Designing a minibinder against Acidianus Cas2

The target is the CRISPR-associated endoribonuclease Cas2 from Acidianus. Its binding site is a set of β-strands and neighboring loops, with both nonpolar and polar side chains.

Target sequence: MIYVVVYDITDNLVRGRVADFLRSKGLKRIQYSVFSGELSSSQLKDVESGLWMITRRKKKLDLGERLSILIFPLTNNQFDQRIFIGLGKENGGEGEEILW

Starting 83-residue minibinder: SKMKYFNMMQKVGIIVIFLGEYKKKVDSQEVKDQIDRVGDAGKDYMMANAAVIKDPSKVKEVEKAEAEFEKEMSKLEKAIKSN

Modelled complex:
């Protein structure tokens, strides 16, 4: 199934690690902060786990920092499987975590 | 209700993907740069649709992101016509 990964990450090191990781999983960059590609169910789980591990390294956000990752399929039959990875708002920065 | 925001998020994603492929075929740097601006506005718009699903009070953020995306799309149309 084709997935889109969108991220909004202020920290340059975290952002680079996310981009490198997504590329290593066979996703293609289609815009600066947008990747897409076909993932099996097991490949999606690998992507989710890897993104979670990378983002756990950023323990808190300074004021104005963002750390949000959105993953969604391009078909409606996966509506309940949308995944949003990010830190909740911690120190005045905005991060969103959305699970469907 | 929440389905319309999900559907819009998917529609914007498709548009950004198509524009990324179109950019590869474009010679004009003005058009390429404007495609990038549309893509950045599309990122914000997709994020805003996801945010309002979680928190319905964020409708104004969706409206703002929609307006900005449409503005950048209009600029793209003009850039294409000029090149």
């Amino acid at each position: 199934m084709i997935y889109v990964v969108v991220y909004d990450i202020t920290d340059n090191l975290v952002r680079g690690r996310v981009a490198d990781f997504l590329r290593s999983k066979g996703l293609k960059r289609i815009q600066y902060s947008v990747f897409s590609g076909e993932l099996s169910s097991s490949q999606l789980k690998d992507v989710e786990s890897g993104l979670w591990m990378i983002t756990r390294r950023k323990k808190k956000l300074d004021l104005g920092e963002r750390l949000s990752i959105l993953i969604f399929p391009l078909t409606n039959n996966q509506f309940d499987q949308r995944i949003f990875i990010g830190l909740g708002k911690e120190n005045g920065g905005e991060g969103e975590e959305i699970l469907w | 209700s929440k389905m319309k925001y999900f559907n819009m998020m998917q529609k914007v994603g498709i548009i950004v993907i198509f524009l990324g492929e179109y950019k590869k075929k474009v010679d004009s740097q003005e058009v390429k740069d404007q495609i990038d601006r549309v893509g950045d506005a599309g990122k914000d718009y997709m994020m805003a649709n996801a945010a309002v699903i979680k928190d319905p009070s964020k409708v104004k953020e969706v409206e703002k992101a929609e307006a900005e995306f449409e503005k950048e799309m209009s600029k793209l149309e003009k850039a294409i016509k000029s090149n």

All structures and outcomes described here are model predictions, not experimental results. At the start, the binder's helix 1 lies against target residues including I30, F72 and P73, while helix 2 covers V6 and L70. Each trial is compared with the reference, the best design so far, and its substitutions are carried forward only if it becomes the new reference.

Trial 1, A51V, leaves predicted binding essentially unchanged, so the starting design remains the reference. Neither alanine nor valine at this helix 2 position keeps a consistent contact with the target, which probably explains the indifference.

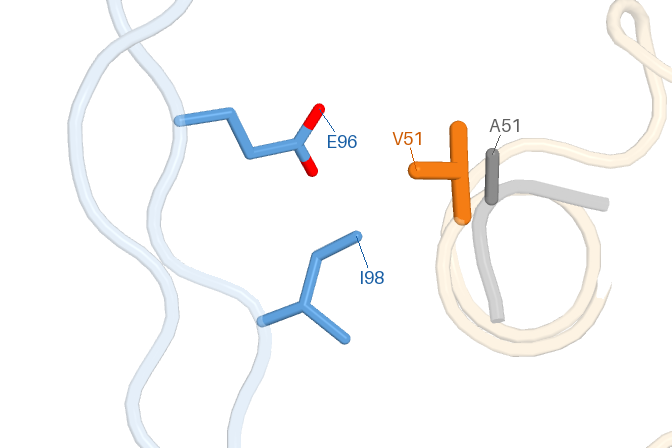
A51V near target E96 and I98, with the old side chain in gray, the new one in orange and target residues in blue. Throughout, dashed lines are the polar contacts of just the one model drawn; a bond that most other predictions lack is treated as absent in the text.

Trial 2, M9A+Q10G+K43V, is predicted to destabilize the complex greatly. In the reference, binder M9 rests on target L70 and F72, and binder K43 on target V6. Binder Q10 meets target F72 and hydrogen-bonds to the backbone of P73 and T75. The variant has no reliable bound arrangement. Shorter side chains plausibly give up much of this contact, but their effects cannot be separated.

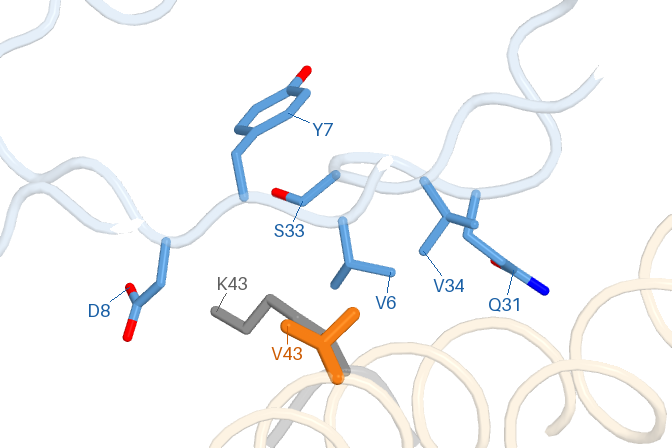
K43V beside target V6, Q31, S33 and V34.

In trial 3, I53D gives a far poorer predicted binder. Binder I53, in helix 2, has no persistent target contact in the reference, and the variant cannot be placed with confidence, so contacts do not explain the loss. Aspartate's low helix propensity may contribute.

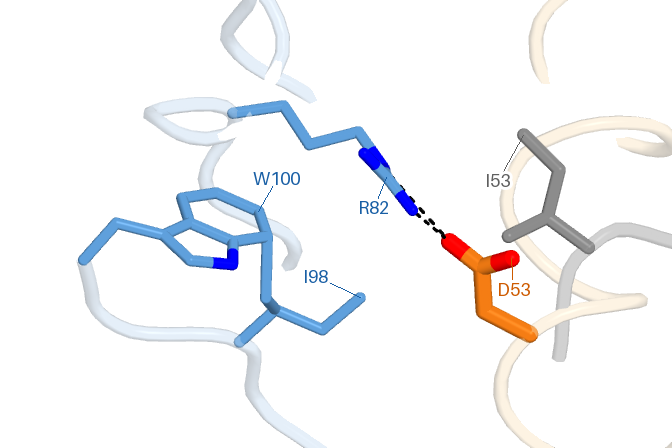
I53D with target R82, I98 and W100.

Trial 4, M46T, is predicted to bind much more weakly. Binder M46 extends from helix 2 to target V6 and F72, whereas the variant's position is uncertain. Threonine is probably too short and polar to bridge these hydrophobic residues.

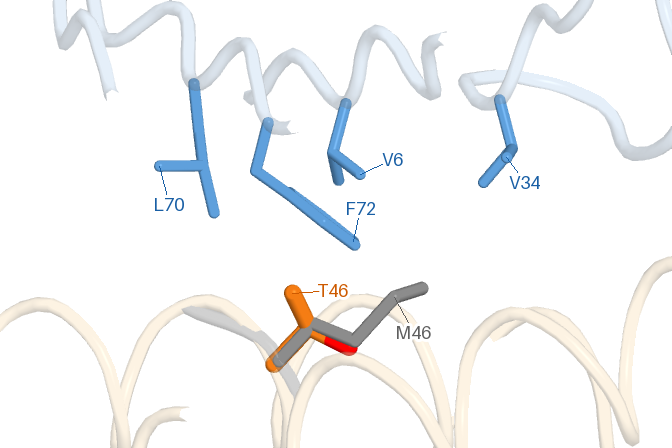
M46T, overlaid on the earlier pose, with target V6, V34, L70 and F72.

Trial 5 introduces G39S, which is predicted to destabilize the complex severely. Binder G39, in helix 2, only grazes target Q31, and with serine no dependable binding mode emerges. There may be little room for a side chain here, although so faint a contact cannot establish that.

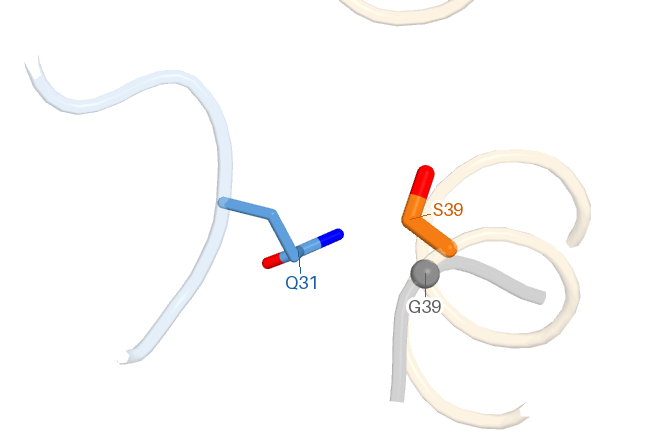
G39S beside target Q31.

Trial 6, M9R+A51E+I53F, yields a much poorer predicted binder, with no well-defined placement. Of the replaced residues, only M9 steadily touches the target, at L70 and F72. A charge on that nonpolar patch is a plausible cause, but either helix 2 substitution could also matter.

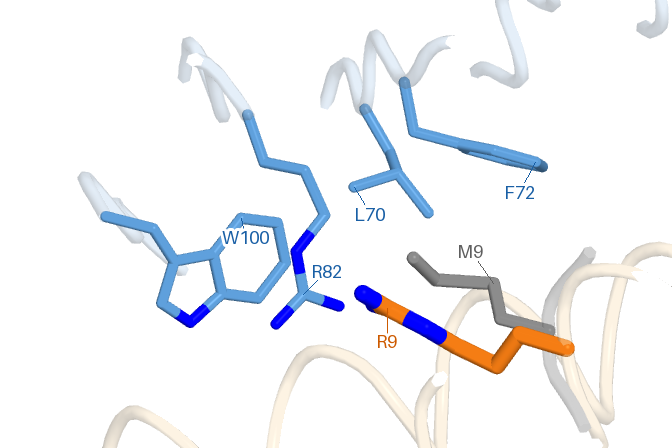
M9R, overlaid on the earlier pose, with target L70, F72, R82 and W100.

In trial 7, the M9K variant is predicted to bind far more weakly. Its bound geometry is also unresolved, but here position 9 alone is responsible. Lysine is long and flexible like methionine, which suggests that the difficulty is burying its charged tip against target L70 and F72.

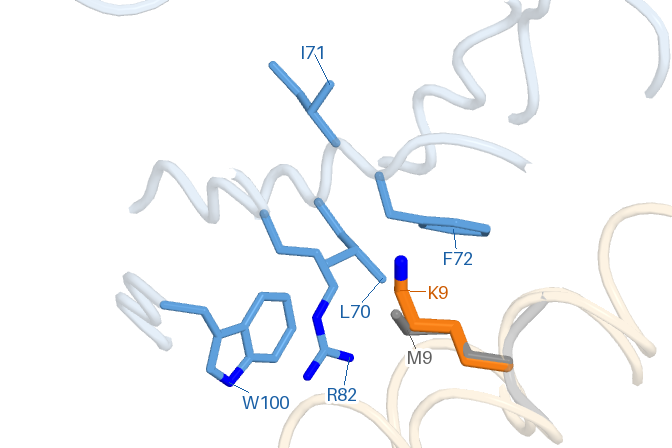
M9K, overlaid on the earlier pose, with target L70, F72 and R82.

Trial 8, G13A, is predicted to stabilize the complex greatly. Glycine at this helix 1 position makes no lasting target contact, whereas alanine's methyl group settles against target V4 and F72. It probably fills a small hydrophobic gap while steadying the helix, outweighing the lost contact between binder I14 and target L74. This variant becomes the reference.

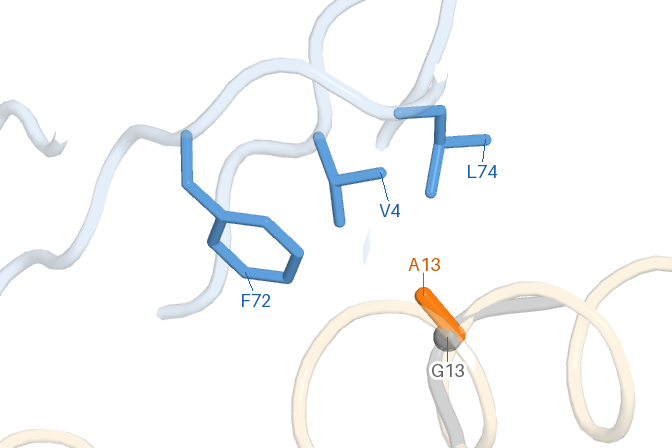
G13A with target V4, F72 and L74.

Trial 9, M47I, produces a far poorer predicted binder. From helix 2, methionine reaches target V6, Y7, S68 and L70, while isoleucine meets only V6 and D8. A new contact between binder V16 and target Q31 does not compensate. The long, unbranched methionine apparently follows this surface better, so hydrophobicity alone seems insufficient.

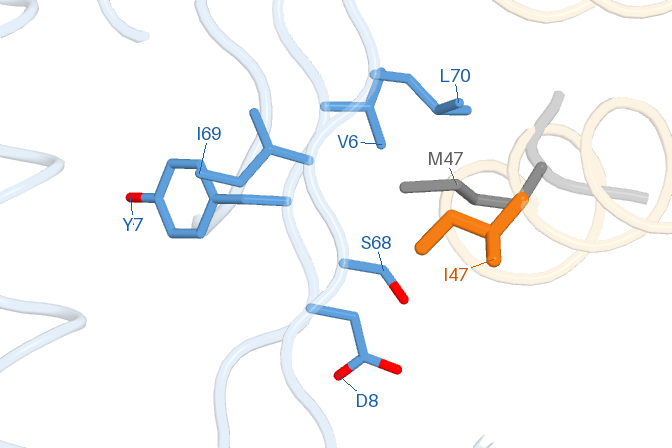
M47I among target V6, Y7, D8, S68 and L70.

In trial 10, D44R is predicted to destabilize the complex. Binder D44, in helix 2, lies near the like charge of target D8, so a reversal might seem helpful. Yet arginine forms no lasting salt bridge or other target contact. The contacts leave the loss unexplained.

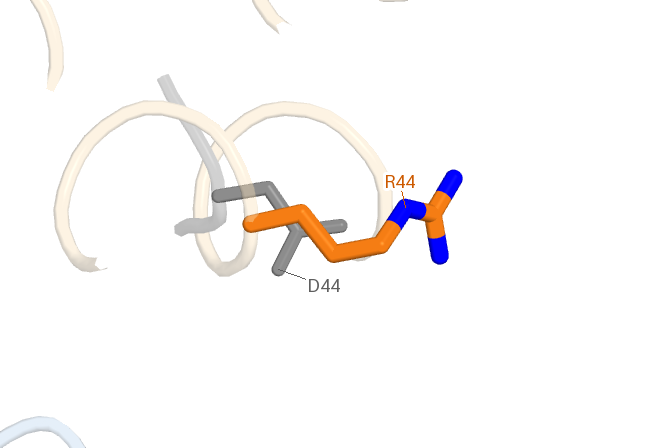
D44R, with no target residue close enough to be drawn.

Trial 11, G20S, is predicted to bind more tightly. Glycine in helix 1 merely brushes target I30, while serine sits against it. No hydrogen bond to the target appears, so the gain may come from closer packing. The new reference carries G13A+G20S.

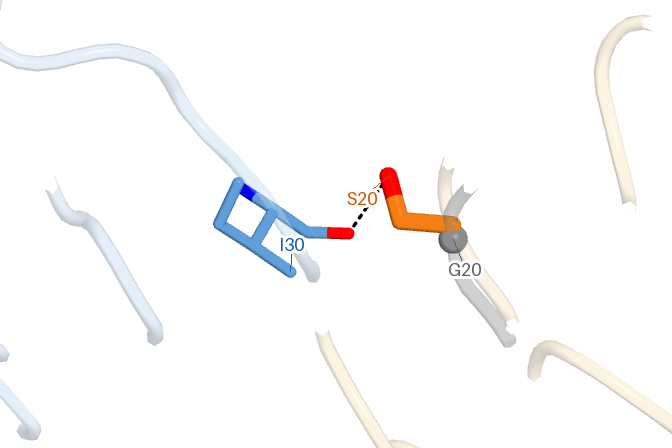
G20S beside target I30.

Trial 12, D36S+K43R+K54D, is predicted to destabilize the complex strongly. Along helix 2, S36 replaces a glancing contact with target Q31 by a backbone hydrogen bond. Binder R43 keeps target V6 and exchanges S33 for V34. Binder position 54 gives up packing against target W100 for a salt bridge with R82, and binder M47 loses target Y7. The new polar bonds may not repay the disturbed packing, though no single substitution can be blamed.

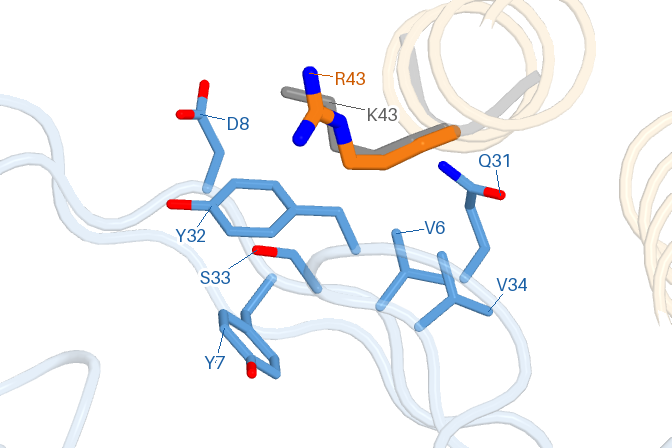
K43R with target V6, Y7, S33 and V34.

Trial 13, M3R+V16L+K43V, gives a better predicted binder. In helix 1, position 3 leaves target F79 for a faint contact with Q81, while position 16 still skims target I30 and trades Q31 for V34. In helix 2, V43 retains target V6 but drops S33. Binder Q10 gains a hydrogen bond to target N76, and binder M9 loses target L70.

Valine plausibly suits the nonpolar target V6, but K43V also appeared in trial 2 and is never tested alone, so the credit belongs to the set. All three substitutions join the reference.

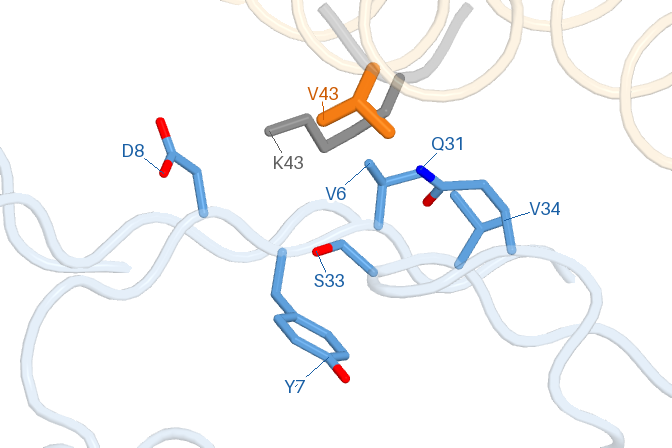
K43V near target V6, Q31, S33 and V34.

In trial 14, the V43E variant is predicted to bind much more weakly. Glutamate leaves target V6 for Q31, S33 and V34, hydrogen-bonding to the S33 backbone. Binder R3 and F6 gain packing against target F79, but binder Q10 loses target N76 and binder K54 loses target I98. Burying a carboxylate while abandoning target V6 probably costs more than the new contacts return.

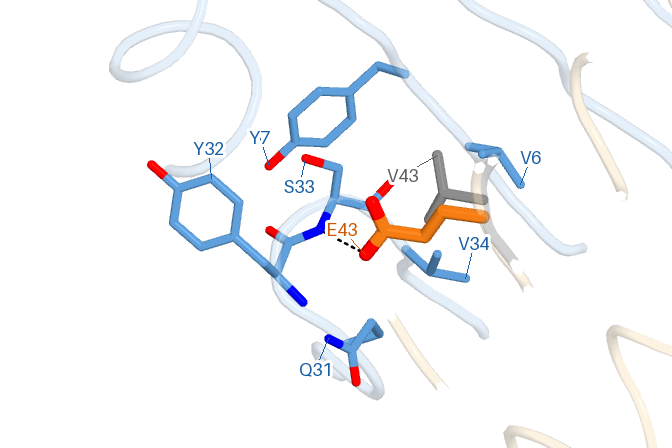
V43E with target V6, Q31, S33 and V34.

Trial 15, I17V, is predicted to bind about as tightly as the reference and is not kept. Both side chains reach target I30 from helix 1, suggesting that isoleucine's extra carbon is dispensable. Shifts elsewhere may cancel: for example, binder F6 gains target F79 and R82, while binder M46 loses target F72.

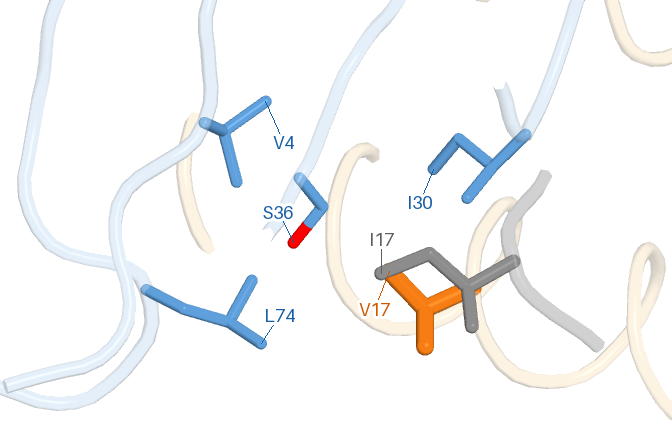
I17V with target V4, I30, S36 and L74.

Trial 16, D36A+I53P+K58E, is a poorer predicted binder, and the reference stands. Binder A36 picks up only a light touch on target Q31. Proline removes the contact that binder I53 now makes with target W100 and may distort helix 2. In a binder loop, K58E removes a salt bridge to target E90. These losses probably outweigh new helix 1 contacts with target N77 and F79, although their individual shares are unknown.

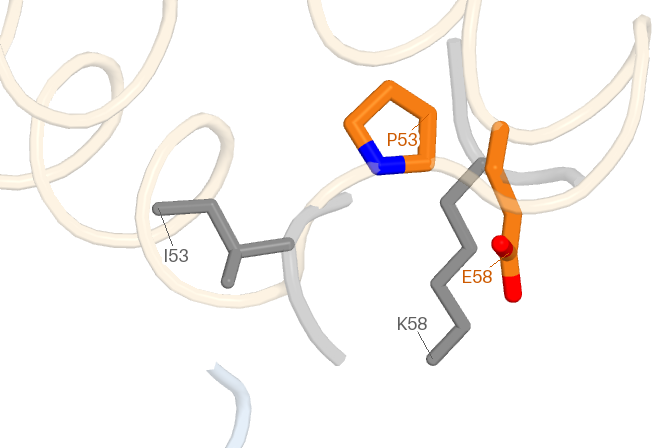
I53P and K58E, with the old binder overlaid on the new pose and no target residue close enough to be drawn.

The best design overall comes from trial 13. It carries M3R+G13A+V16L+G20S+K43V, has a confidently modelled interface, and is predicted to bind far more tightly than the starting design.

Final sequence: SKRKYFNMMQKVAIILIFLSEYKKKVDSQEVKDQIDRVGDAGVDYMMANAAVIKDPSKVKEVEKAEAEFEKEMSKLEKAIKSN

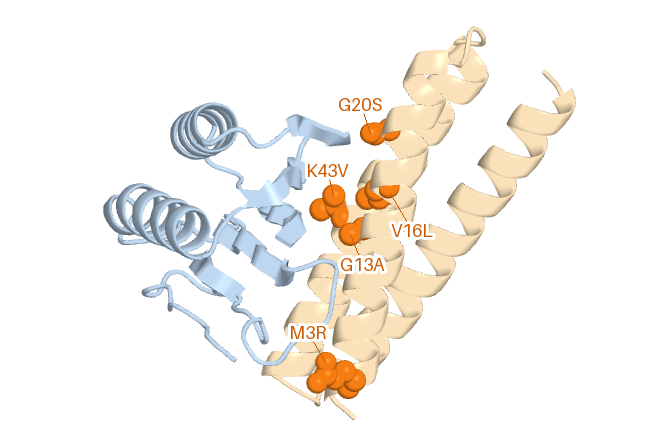
The final complex, with the target in pale blue, the binder in pale orange and side chains that differ from the start as orange spheres.

The predictions favor two helices fitted closely over the target's nonpolar strand residues. On helix 1, F6, M9 and A13 gather around target F72, I14 again meets target L74, and Q10 hydrogen-bonds to target N76 and the P73 backbone. Small side chains are favored over glycine at two binder positions, alanine at 13 and serine at 20, while either isoleucine or valine at 17 serves against target I30.

On helix 2, the predictions favor long, flexible methionines at 46 and 47, together covering target V6, L70 and F72, with valine accommodated at 43. Farther along, binder I53 rests on target W100, and binder K54 and K58 pair with target E96 and E90, although neither lysine is tested alone. The changes to avoid in the binder, as modelled, are a positive charge at 9, an acid at 43 or 53, shorter branched residues at 46 or 47, serine at 39 and arginine at 44.